A leucine, lodged among side chains of the binder's first helix, marks the middle of this site on a subtilisin inhibitor domain-containing protein from Streptomyces.

The target's sequence is: MLRLAAFAVTSALAAAAAGPLPPLSRLGELLETPDRLTIAMSATGNPRLDREYRLECDPVGGDHPWKVESCARLDQLTKERKDPFAPVSDRQACSLQHGGPATARITGTWDGRKVDATFRRTNGCEINRWDELEPLLPPGRS

The starting minibinder, 65 residues long, is: NENDPNETETGRRFRMAKRIQRREHMEELAKLRKTKTKEEVEAAKAGFAEFMELVDEIEAAALAQ

Co-folded model of the target and the binder:
Amino acid sequence: MLRLAAFAVTSALAAAAAGPLPPLSRLGELLETPDRLTIAMSATGNPRLDREYRLECDPVGGDHPWKVESCARLDQLTKERKDPFAPVSDRQACSLQHGGPATARITGTWDGRKVDATFRRTNGCEINRWDELEPLLPPGRS
Amino acid sequence: NENDPNETETGRRFRMAKRIQRREHMEELAKLRKTKTKEEVEAAKAGFAEFMELVDEIEAAALAQ
């Protein structure tokens, strides 16, 4: 505790820069606050899957049926420096392939950032984006 | 090491926390470069490096438990 406060003292020269070091309380927040997502599924072709699921990671929690595997997949994508929730680029050429009417909305917090992302299967790019998140999002069985 | 298959849950939480703190530091550096001297920016980088060394010590202590 006091050694952690002494580290904050080493920022005395940084006071002239007005750019404080990250406080140790921020580290504590990051270590103690689990990632939390809500996944809302619609039009999946299976009414029992058309509902909201909660997912927590580190530690694993919530009621998502594949929560362990989903947390692992999200971590894998983040390790690869990919944003799992990035939208398809407006400039990207996409096939006109259609993967059915399923949609999903994922909201919450991941990797220290707010998430509000909508997923669909209406062209090849959107299908690939969806499939990258398996098993967080169910595989497309169009 | 992001690819360590034996990583504990505590280790994973520290890896993710450090990634986030490095990202926030890079964002702060971008702001500082617009308004501060090169010497002030370098001091901020050095201060962050010292902070990350402390985080590594805290992590090592946590993993030893």

That leucine is the target's L30, and it meets the binder's A17, I20 and Q21. Salt bridges flank this patch, joining binder arginines to the target's D58, D75 and D111. All structures and binding effects here come from computation rather than measurement. Each mutant is made from, and compared with, the best binder so far, called the parent sequence.

The first mutant combines L32Q and E50Q, one in each binder helix, where neither original residue keeps steady contact with the target. The pair leaves the binder's predicted hold far looser than that of the parent sequence. No reliable pose emerges, so contacts cannot explain the loss.

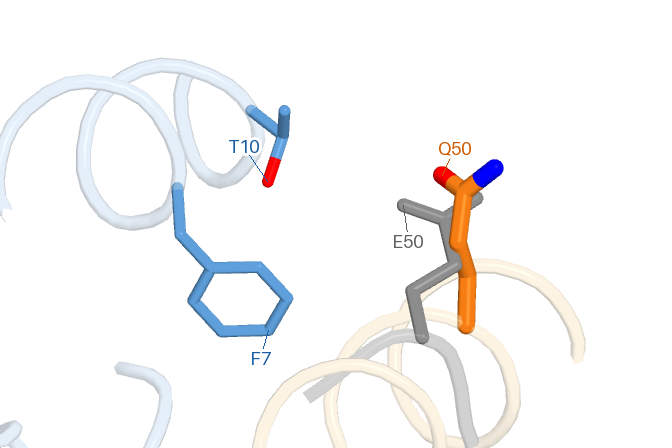
E50Q, overlaid on the parent pose near target F7 and T10, with the old side chain gray, the new one orange and target residues blue. The close-ups each come from a single predicted structure, whose polar contacts are dashed; only those that persist from model to model count as bonds in the text.

E24R and E40R reverse two charges. The binder's E24 forms a salt bridge with target R26, while E40, in helix 2, has no regular partner. Our model estimates that the pair greatly diminishes binding, and it cannot place the binder with confidence. Repulsion from R26 is plausible, though neither substitution is isolated.

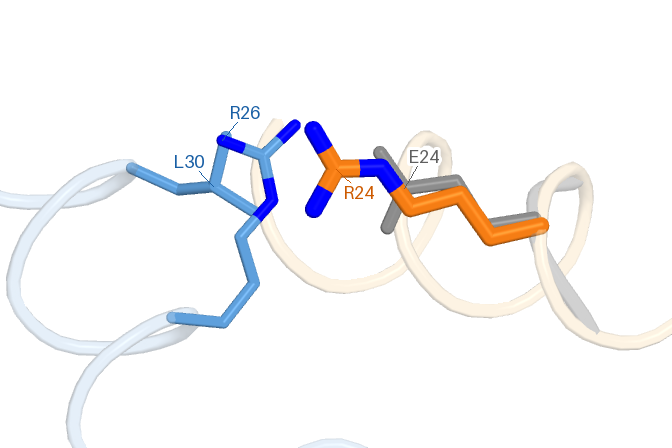
E24R, overlaid on the parent pose, beside target R26 and L30.

E24D shortens that same partner of target R26. For predicted binding, it is about neutral, and the parent sequence stays. The bridge survives, suggesting that either acid can serve here, although the pose shifts and the binder's R15 loses its bridge to target D75.

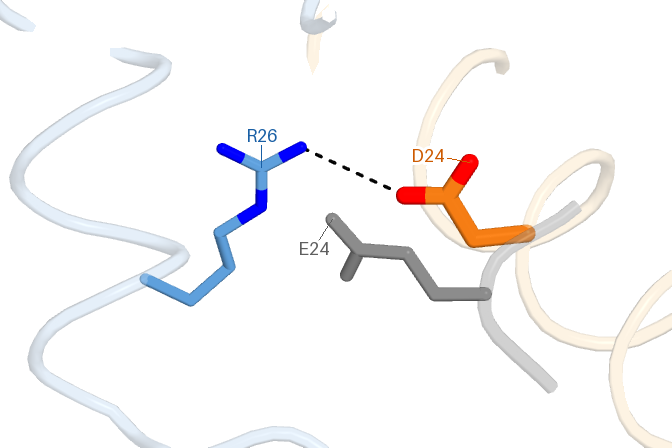
E24D beside target R26.

E2D and K36M both fall in binder loops. E2 makes a backbone hydrogen bond to target K79, and K36 has no lasting contact. These substitutions severely compromise predicted affinity. The model finds no dependable pose, leaving the cause unclear.

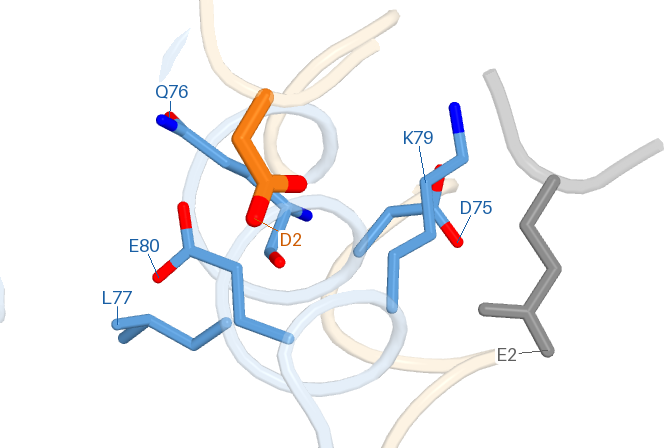
E2D, overlaid on the parent pose, near target D75, K79 and E80.

R19N replaces a helix 1 arginine that rests against target T78. It leaves the modelled hold tighter, and this mutant becomes the parent sequence. N19 has no steady partner, but the binder's M16 now meets target W110. The benefit may therefore be indirect, arising from how the helix settles.

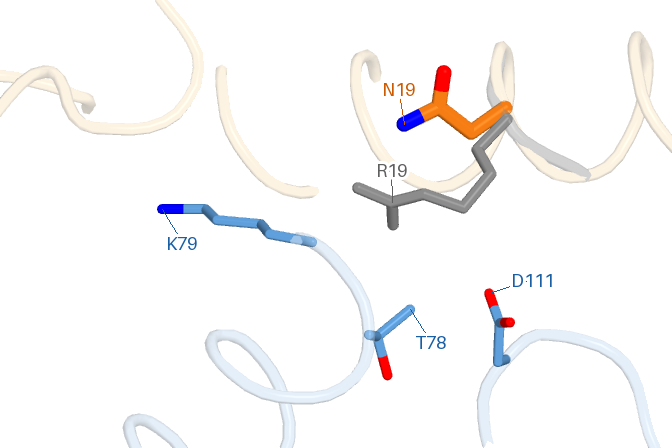
R19N near target T78, K79 and D111.

M16H changes the methionine lying against target W110, and Q21L replaces a glutamine that touches target L27 and L30 and hydrogen-bonds to the P23 backbone. Our model estimates that binding diminishes sharply. H16 hydrogen-bonds to target D35 and L21 touches L30, but the pose shifts and the binder's R12 loses its bridge to target D58. The new contacts apparently fail to repay those lost.

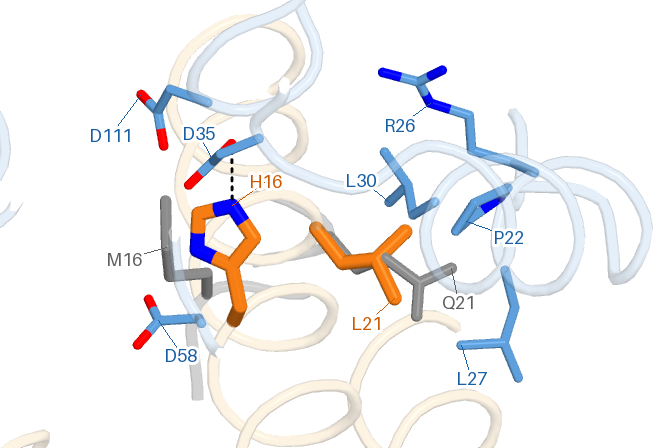
Q21L and M16H among target L27, L30 and D35.

E9V and E24D alter helix 1 glutamates that respectively lean on target P59 and pair with target R26. For predicted binding, the combination is strongly detrimental. V9 only grazes target D58, and D24 scarcely reaches R26. E24D was tolerated in an earlier parent sequence, which casts suspicion on E9V, but here both contacts deteriorate.

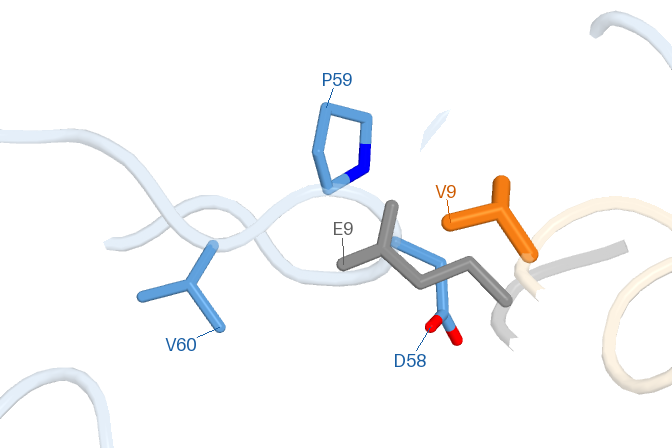
E9V beside target D58, P59 and V60.

R12I removes an arginine that bridges target D58 and D75, while F14M replaces a ring resting on target L31. The substitutions heavily compromise computed affinity. The binder adopts a different pose, with I12 unpartnered and M14 against target P139, R141 and S142. One or both original residues probably help locate helix 1.

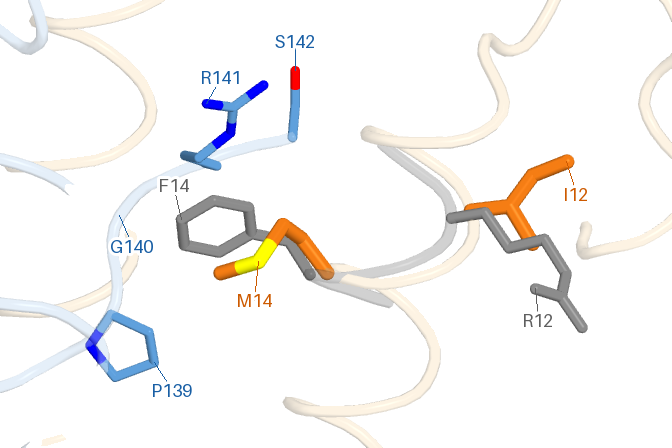
F14M and R12I, with the old binder overlaid on the new pose, near target P139, R141 and S142.

A43W puts a large ring in helix 2, where alanine has no steady target contact. It leaves the predicted hold looser. W43 lies along the target's A16, A18, G19 and P20 and makes backbone hydrogen bonds there, while the pose shifts. Accommodating the ring may cost more than these contacts return.

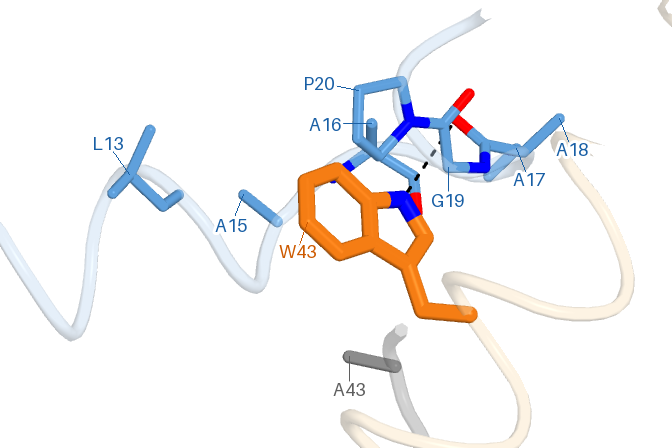
A43W beside target A16, A18, G19 and P20.

R23N comes with A44F. The binder's R23 engages both the charge and the backbone of target D111 and lies against R113, while A44 just brushes target A16. Our model estimates that binding falls steeply. No trustworthy pose results, and either the lost arginine or the added bulk could be responsible.

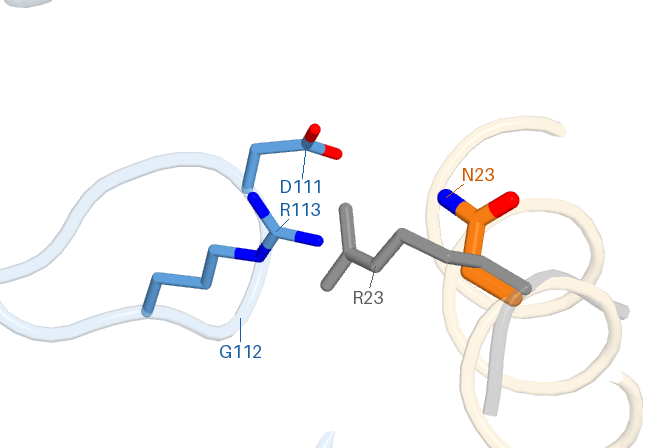
R23N, overlaid on the parent pose, near target D111, G112 and R113.

M16R and Q21L revisit the methionine on target W110 and the glutamine by target P23, L27 and L30. For predicted binding, the pair is beneficial, and both substitutions join the parent sequence. R16 forms a salt bridge with target D35 and hydrogen-bonds to the backbone of L30, a residue the binder's L21 also touches. Only position 16 separates this mutant from the histidine version, so arginine is preferred to histidine, probably for its reach and dependable charge. The contribution of Q21L remains unknown.

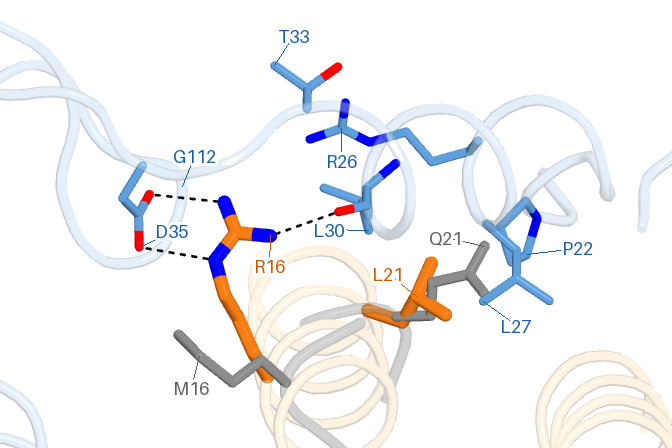
M16R and Q21L among target L27, L30, T33 and D35.

N19R restores an arginine in helix 1, and M52L changes helix 2. Neither outgoing residue has a steady target partner. The substitutions leave predicted affinity about where it was, and neither is kept. R19 touches target T78 and bridges to D111, while L52 stays unengaged, so an added salt bridge need not bring a net gain.

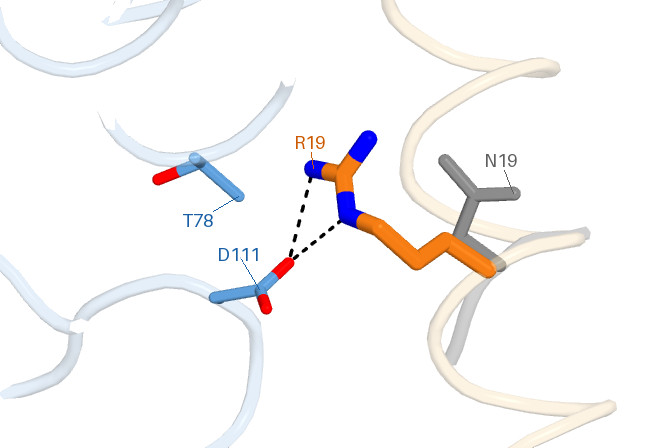
N19R beside target T78 and D111.

N19R now accompanies R13Q. The binder's N19 is unpartnered, while R13 touches target L31 and D58 and hydrogen-bonds to the L31 backbone. The pair leaves the modelled hold tighter and is carried forward. Q13 hydrogen-bonds to the backbone of target D58, and R19 again reaches T78 and D111. The previous mutant hints that glutamine matters, perhaps by fitting that backbone more neatly, but R13Q is not tested alone.

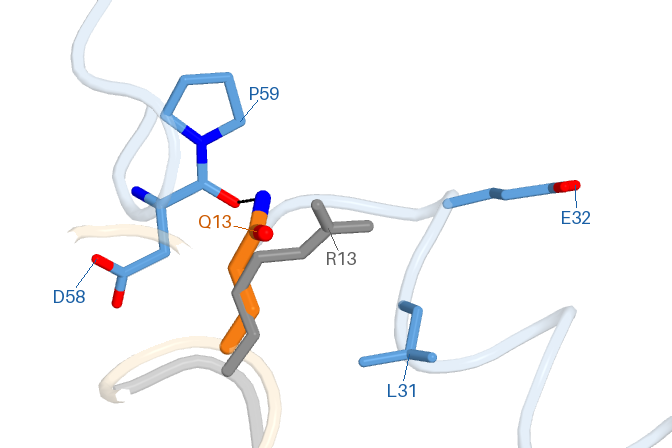
R13Q near target L31, D58 and P59.

R12Y and E24R replace the binder's salt-bridge partners for target D58 and R26. Our model estimates that they greatly diminish binding. In a different pose, Y12 has no regular contact and R24 lies against target W66. Those charge pairs likely help keep the helix in register.

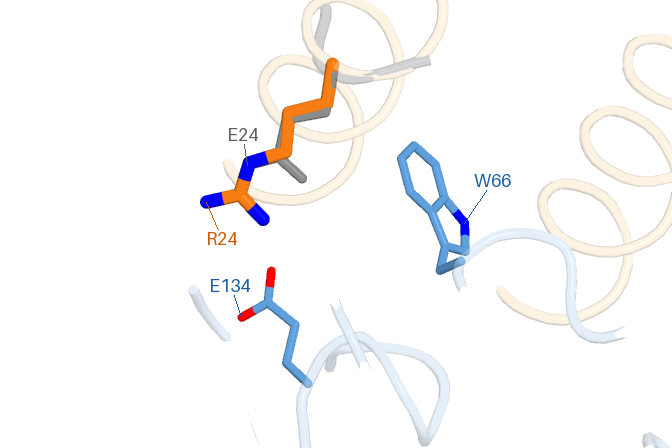
E24R, with the old binder overlaid on the new pose, near target W66 and E134.

I20V trims one carbon from a side chain nestled against target L30 and D111. For predicted binding, it is strongly detrimental. V20 still touches both and adds G112, but the pose shifts and the binder's R16 loses a hydrogen bond to the target's T33 backbone. Isoleucine's extra bulk may set the spacing that neighboring contacts need.

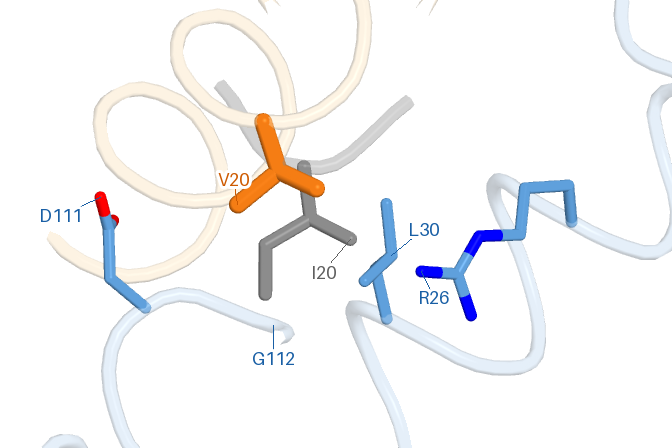
I20V among target L30, D111 and G112.

E9D and R15K preserve charge while shortening the residues that touch target P59 and bridge to target D75. They compromise predicted affinity. Neither new side chain keeps a steady contact, the pose shifts, and the binder's Q13 lets go of target D58. Reach seems to matter as well as charge.

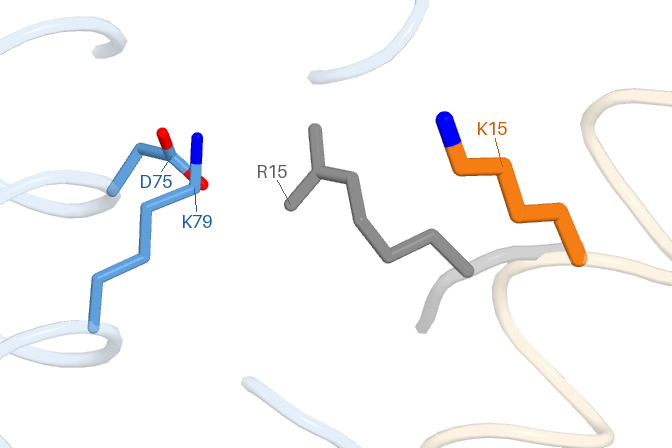
R15K near target D75 and K79.

R16F comes with E50Q. The binder's R16 bridges to target D35 and hydrogen-bonds to the L30 and T33 backbones, while E50 skims target F7. The pair leaves the computed hold far looser. F16 merely rests against D35, Q50 has no lasting contact, and the pose shifts. A phenyl ring cannot replace arginine's polar bonds, a likely cause, although E50Q appears in both this loss and an earlier one.

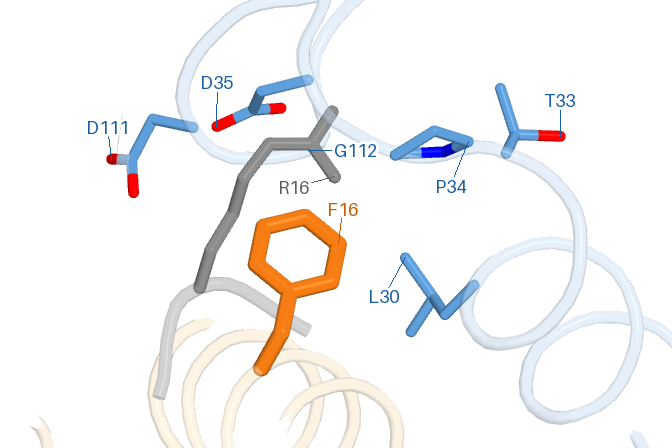
R16F near target L30, T33 and D35.

The best design overall carries R13Q, M16R and Q21L, with position 19 back to arginine, and is predicted to bind far better than the start.

Its sequence is: NENDPNETETGRQFRRAKRILRREHMEELAKLRKTKTKEEVEAAKAGFAEFMELVDEIEAAALAQ

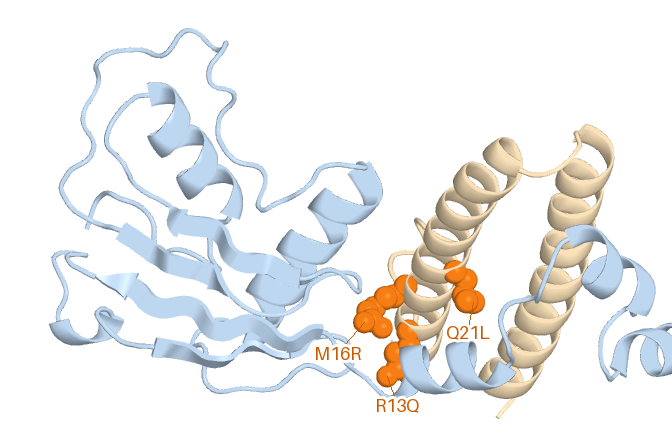
The final complex, with the target pale blue, the binder pale orange and side chains that differ from the start as orange spheres.

The predictions favor a binder whose first helix has a hydrophobic middle flanked by long polar side chains. The binder's F14, A17, I20 and L21 cover target L30 and L31, with isoleucine strongly preferred to valine at 20. From helix 2, F48, F51, L54 and V55 extend this surface over target P22, P23, L24 and L27.

Around that core, the favored design places arginines at 12, 15, 16 and 23 against target D58, D75, D35 and D111, respectively. It also has an acid at 24 facing target R26, glutamate at 9 against target P59, and glutamine at 13 on the D58 backbone. Position 19 depends on context, since both removing and restoring arginine feature in predicted gains. Most of these preferences rest on paired substitutions, so individual credit is tentative. The predictions argue against tryptophan at 43, and against mutants that reverse the charge at 24, strip arginine from 12, 16 or 23, or shorten 9 and 15 together.